The target is a DUF1027 domain-containing protein from the Terrabacteria group.

Target sequence: MEQNNLVFEVDGTIYELVYNFKDAFQKETFEEKLVDVLKNKPYIVGDISHEKLRLTGFILTKDNNNPKNINNLEDYILEYCNFGAPFFVVKKRNS

Starting binder: MSREERLARLLLESGIEDEQDLINLGAMFIIIYKDAGAVSEEEAKRFYEYAKRRIREFFERRRQ

Here is the predicted structure of the unmutated complex.
């Protein structure tokens, strides 16, 4: 399963855009919202609501009750993202 | 219900109406689960082919 995903760099960190629904991703706004705590997350979900970008970080953890556990990503996207609302997912790559 | 059946059902209930968008979304979840160690390489291949088949069958039925 290989896809031709956009790969880009922010402050020396390489990211991969692994999903982009309704062209939600814009690099400029992603960089603007990418605060330091998110730079430690291996996965970041961005959604557009009321014309504002929100970023949410996900990590693999043993705590299956953590809603930001990567194993719960399908529930997060399907439960918290509005039907039909634009969203994207980026993966942090180790350079 | 098996994990692949649950994933396929959630994808088809998501409200996303484009067949390729759903296939790509399913592929994204499966790649992430493999990277996280939640499924093996063989499981990922089975889950992907199963989800893809379910999505294609769903849209074929809607065209009838």
């Amino acid at each position: 399963m290989e896809q031709n995903n956009l790969v880009f760099e922010v402050d020396g960190t390489i990211y991969e855009l692994v999903y982009n629904f309704k062209d939600a991703f814009q690099k400029e706004t992603f960089e603007e919202k990418l605060v330091d705590v998110l730079k430690n997350k291996p996965y970041i979900v961005g959604d557009i609501s009321h014309e504002k970008l929100r970023l949410t970080g996900f990590i693999l953890t043993k705590d299956n009750n953590n809603p930001k556990n990567i194993n719960n990503l399908e529930d997060y996207i399907l439960e918290y993202c509005n039907f039909g609302a634009p969203f994207f997912v980026v993966k942090k790559r180790n350079s | 219900m098996s994990r692949e059946e649950r994933l396929a059902r959630l994808l088809l209930e998501s409200g996303i109406e484009d067949e390729q968008d759903l296939i790509n979304l399913g592929a994204m979840f499966i790649i992430i689960y493999k990277d996280a160690g939640a499924v093996s390489e063989e499981e990922a291949k089975r889950f992907y082919e199963y989800a893809k088949r379910r999505i294609r069958e769903f849209f074929e039925r809607r065209r009838q």

All structures and effects on binding described here are computed predictions, not laboratory measurements.

It would seem that p.Leu25Tyr, in the binder's second helix, leaves predicted affinity about where it was. Leu25 rests against target Tyr19 and Phe87. The tyrosine instead meets target Phe21, Leu78 and Phe83 and hydrogen-bonds to the backbone of Gly84. The binder shifts, bringing its Arg3 to target Asn71 and Glu74, while its Leu10, Ile16 and Asp21 lose contacts. Gains and losses may cancel, and the starting design remains the current lead.

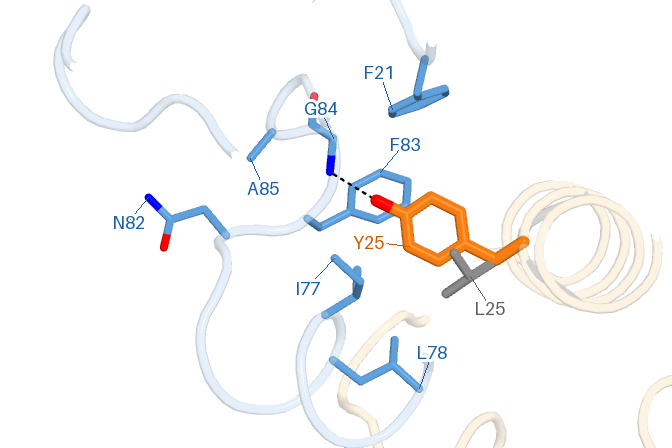
The p.Leu25Tyr site with the old binder laid onto the new pose, showing the old side chain in gray, the new one in orange and target residues, including Phe21, Leu78, Phe83 and Gly84, in blue. These views use one predicted model apiece and draw its polar contacts as dashes; the text follows the consensus of the predictions, so the two can differ.

The variant combining p.Ser14Tyr and p.Leu25Val looks like a worse binder than the current lead in the prediction. Ser14, in the binder's first helix, only grazes target Leu78 and Phe83, and the variant cannot be placed reliably. A bulky ring at 14 might crowd the interface, or the shorter valine might lose touch with target Tyr19 and Phe87. The effects cannot be separated, and neither mutation is kept.

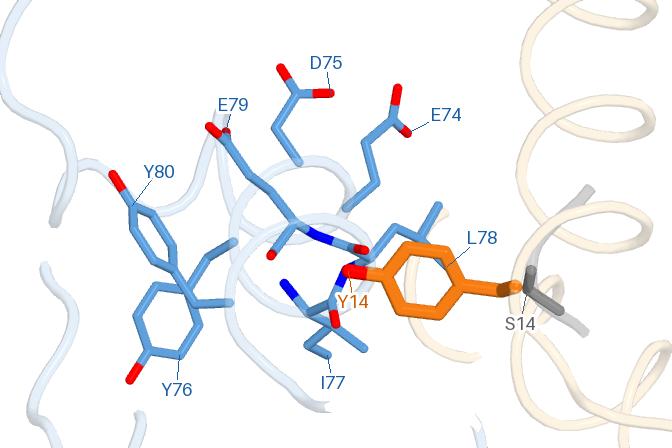
The p.Ser14Tyr site, overlaid on the earlier pose, near target Glu74 to Tyr80.

Together, p.Ser14Thr and p.Asp35Ala are predicted to render the binder less potent at binding the target. Alanine cannot make the salt bridge that Asp35, in the second helix, forms with target Lys91, and threonine adds a β-branched side chain to the first helix. Either could matter, but there is no dependable model of the complex to consult. Both are dropped.

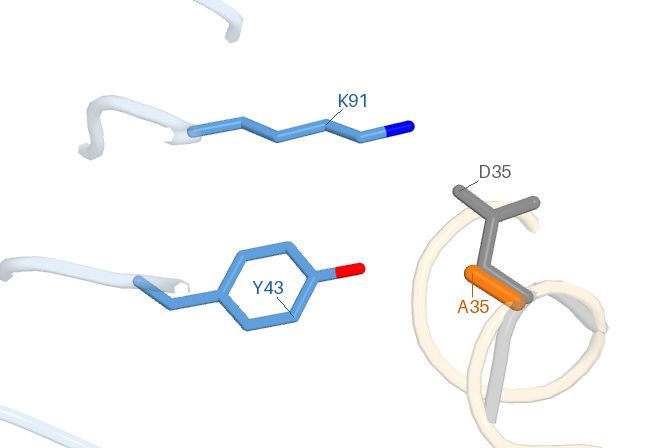
The p.Asp35Ala site, overlaid on the earlier pose, with target Tyr43 and Lys91.

In the p.Leu10Arg variant, the modelled bond with the target is stronger than in the current lead. Leu10, in the first helix, lies against target Glu74 and Leu78, a hydrophobic side chain beside an acidic patch. Arginine forms salt bridges with target Glu74, Asp75 and Glu79, so matching charge is a plausible source of the gain. Binder Arg3, Leu7 and Leu11 also pick up contacts, while Ile16 and Asp21 give some up. This variant becomes the current lead.

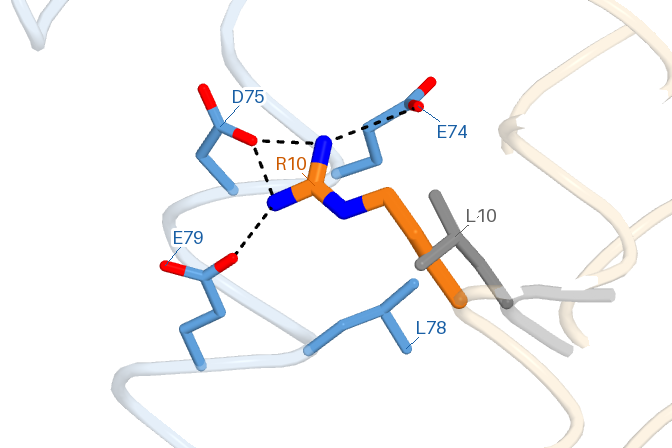
The p.Leu10Arg site with target Glu74, Asp75, Leu78 and Glu79.

If we introduce p.Arg10Asn, we can expect roughly steady binding. Asparagine gives up the salt bridges but hydrogen-bonds to target Glu74 and touches Leu78. This tempers the charge explanation: a neutral polar partner for the acidic patch may serve about as well. Arg10 stays.

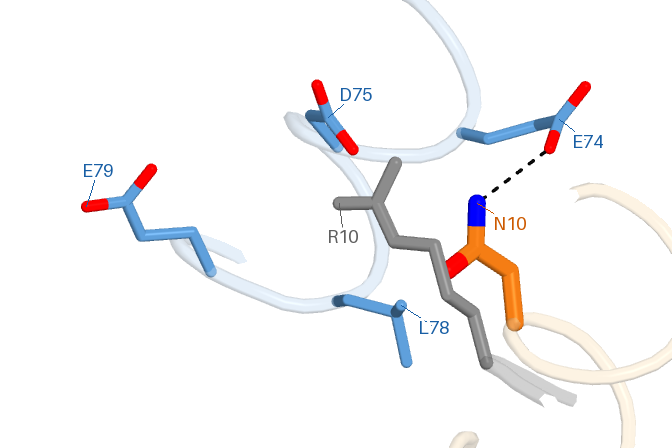
The p.Arg10Asn site with target Glu74, Asp75, Leu78 and Glu79.

It would seem that p.Ile32Val leaves computed affinity essentially unchanged. Ile32, in the second helix, sits among target Val18, Tyr43, Ile70, Leu73 and Val89. Valine, a carbon smaller, reaches only Tyr43 and Ile70, so this hydrophobic patch apparently tolerates looser filling. The current lead keeps Ile32.

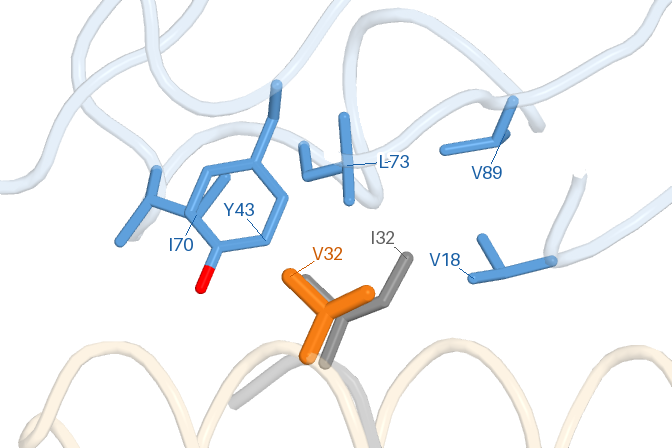
The p.Ile32Val site with target Val18, Tyr43, Ile70, Leu73 and Val89.

The p.Leu25Tyr variant, now built with Arg10 present, looks like a far better binder than the current lead in the prediction. Position 25 again leaves target Tyr19 and Phe87, setting its ring against Phe21, Leu78 and Phe83 and hydrogen-bonding to the Gly84 backbone. Tyrosine suits such a site, where hydrophobic side chains border an available backbone group. As the pose shifts, binder Arg6 bonds to target Asn72, and binder Arg10 and Ser14 settle against target Leu78.

Only position 10 distinguishes this from the earlier tyrosine variant, so the benefit depends on context. Perhaps the long, flexible arginine accommodates the shifted pose better than leucine does. The current lead now carries Arg10 and Tyr25.

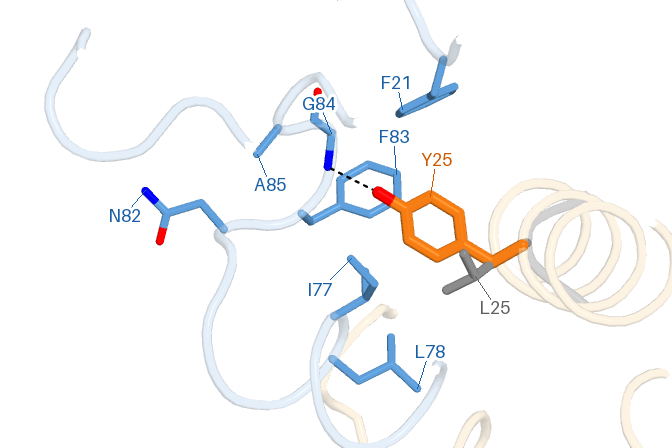
The p.Leu25Tyr site, with the old binder laid onto the new pose, beside target Phe21, Leu78, Phe83 and Gly84.

Pairing p.Phe29Tyr with p.Tyr33Thr is predicted to render the binder far less potent at binding the target. In the second helix, Phe29 nestles against target Leu73, Glu74, Ile77 and Leu78, while Tyr33 covers target Ile70, Asn71 and Leu73 and hydrogen-bonds to Leu73 and Glu74. No credible pose emerges for the variant. A hydroxyl at 29 may be costly to bury, and threonine is probably too short to replace Tyr33, but neither mutation can be blamed alone. Both are discarded.

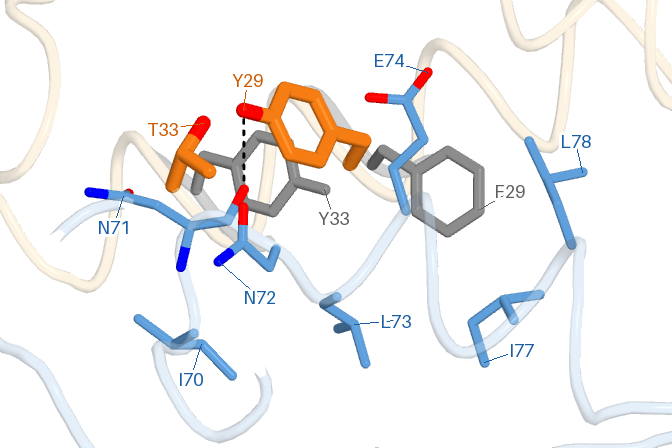
The p.Phe29Tyr and p.Tyr33Thr sites with target Ile70 to Glu74, Ile77 and Leu78.

In the p.Met28Pro variant, the predicted bond with the target is much weaker than in the current lead. Met28 lies across an aromatic cluster formed by target Tyr19, Phe21 and Phe87. With proline, the binder's placement becomes uncertain. Proline lacks both methionine's reach and a backbone amide hydrogen, so it probably sacrifices this packing and distorts the second helix. Met28 stays.

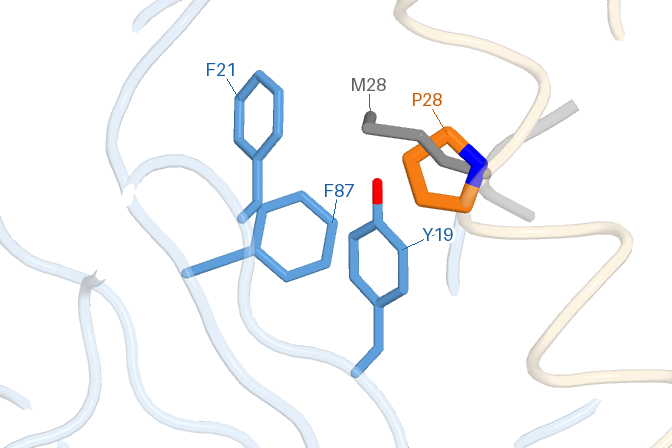
The p.Met28Pro site with target Tyr19, Phe21 and Phe87.

If we introduce p.Asp35Ser, what we see in the model is steady binding. Asp35 pairs with target Lys91 but also sits near the like charge of target Glu16. Serine keeps only the contact with target Val18, and losing an attraction along with a repulsion may even out. The mutation is not carried forward.

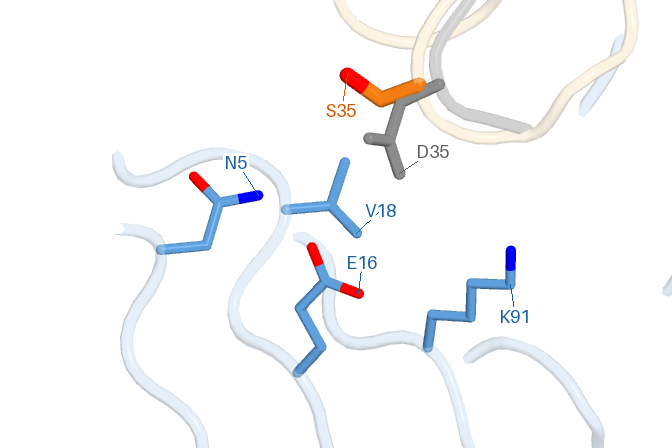
The p.Asp35Ser site with target Asn5, Glu16, Val18 and Lys91.

It would seem that p.Arg3Lys leaves predicted affinity much as it was. Early in the first helix, lysine reproduces arginine's hydrogen bond to the target Asn71 backbone and its salt bridge with Glu74, and also leans on Asn71. Binder Tyr33 loses its bonds to the backbone of target Leu73 and Glu74 at no evident net cost. Either positive side chain appears adequate, and the current lead is unchanged.

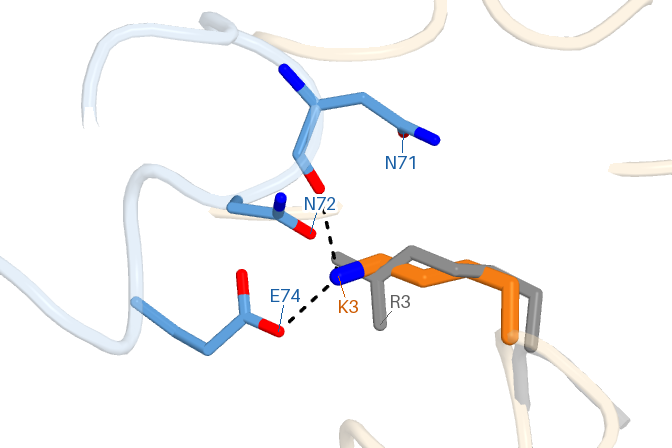
The p.Arg3Lys site with target Asn71, Asn72 and Glu74.

The variant joining p.Arg3Lys with p.Asp35Glu looks, as modelled, like a better binder than the current lead. Lys3 behaves as it does alone. Glu35 gives up target Lys91 and hydrogen-bonds to target Gln3, still touching Val18 and still close to Glu16. Next door, binder Ala36 gains contact with target Ile70. Since the lysine alone makes little difference, the longer acid probably contributes, though it is not tried without Lys3. Both mutations enter the current lead.

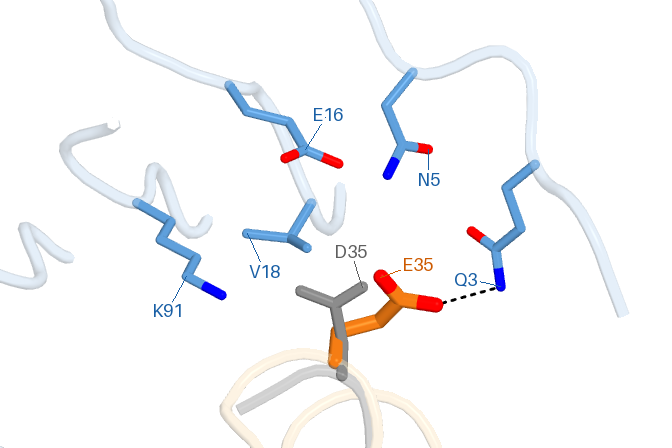
The p.Asp35Glu site with target Gln3, Glu16, Val18 and Lys91.

The mutation p.Ala36Gly is computed to render the binder much less potent at binding the target. Ala36, in the second helix, tucks against target Tyr43 and Ile70, and its backbone hydrogen-bonds to Tyr43. The glycine variant has no trustworthy pose. Removing the methyl group may both empty a snug space and loosen the helix. Ala36 is retained.

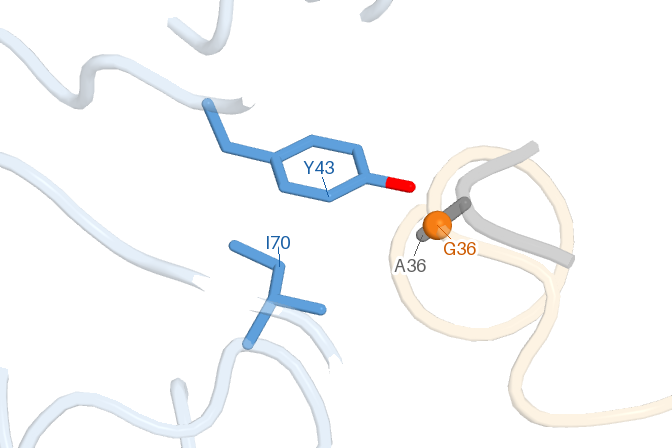
The p.Ala36Gly site, overlaid on the earlier pose, with target Tyr43 and Ile70.

In the p.Ala38Arg variant, the bond with the target is expected to be far weaker than in the current lead. Ala38 sits in a binder loop against target Asn71. Arginine may be too large for that spot, although without a reliable pose the contacts cannot establish the cause. Ala38 stays.

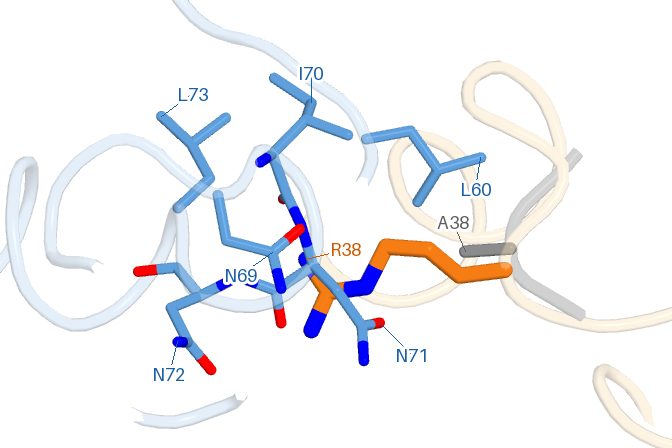
The p.Ala38Arg site, overlaid on the earlier pose, with target Leu60 and Asn69 to Leu73.

If we introduce p.Met28Pro with Lys3 and Glu35 in place, the prediction is much looser binding. Met28 still covers target Tyr19, Phe21 and Phe87 in the current lead, and the proline variant again finds no convincing placement. The added mutations apparently cannot offset the likely damage to helix and packing, so methionine is kept.

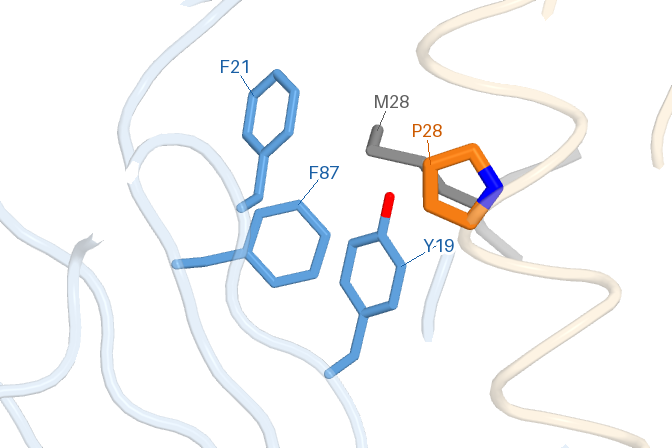
The p.Met28Pro site beside target Tyr19, Phe21 and Phe87.

It would seem that the reversion p.Tyr25Leu leaves predicted affinity far lower. Leucine touches only target Tyr19, giving up Phe21, Leu78, Phe83 and the bond to Gly84. The pose shifts, and although binder Arg10, Ile16 and Asp21 regain earlier contacts, binder Lys3 loses its hold on target Asn71 and Glu74. This suggests that Tyr25 helps position the whole binder, and it stays.

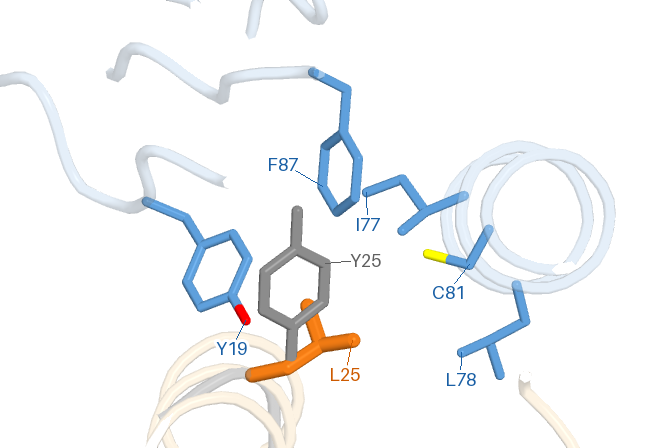
The p.Tyr25Leu site, with the old binder laid onto the new pose, near target Tyr19, Ile77, Leu78 and Phe87.

The best design overall carries p.Arg3Lys, p.Leu10Arg, p.Leu25Tyr and p.Asp35Glu. Its interface is modelled with confidence, and it is predicted to bind far better than the starting design.

Final binder: MSKEERLARRLLESGIEDEQDLINYGAMFIIIYKEAGAVSEEEAKRFYEYAKRRIREFFERRRQ

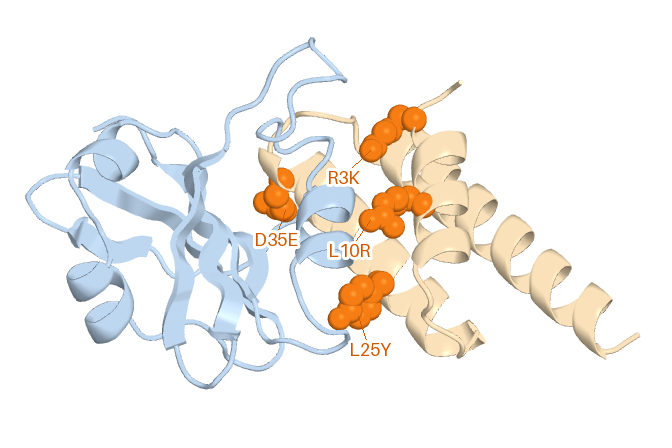
The whole final complex, with the target in pale blue, the binder in pale orange and the side chains that differ from the start as orange spheres.

Against this target, the predictions favor a binder whose first helix offers positive or polar side chains to the acidic patch of target Glu74, Asp75 and Glu79. Lysine or arginine serves at binder position 3. Arginine suits position 10, where asparagine does about as well when tried alongside Leu25.

On the second helix, they favor aromatic and hydrophobic packing. With Arg10 present, binder Tyr25 is preferred against target Phe21, Leu78, Phe83 and the Gly84 backbone. Binder Met28 covers the target's aromatic cluster, and binder Phe29 and Tyr33 meet the stretch from target Asn71 to Leu78. Binder position 32 accepts isoleucine or valine, at least with Leu25, and alanine fits at 36 and 38. Position 35 tolerates serine, but glutamate, together with Lys3, is favored.

The binder changes to avoid, on these predictions, are proline at 28, glycine at 36, arginine at 38 and a return to leucine at 25. The combinations of Tyr14 with Val25, Thr14 with Ala35, and Tyr29 with Thr33 are also disfavored, though the evidence applies only to each pair as a whole.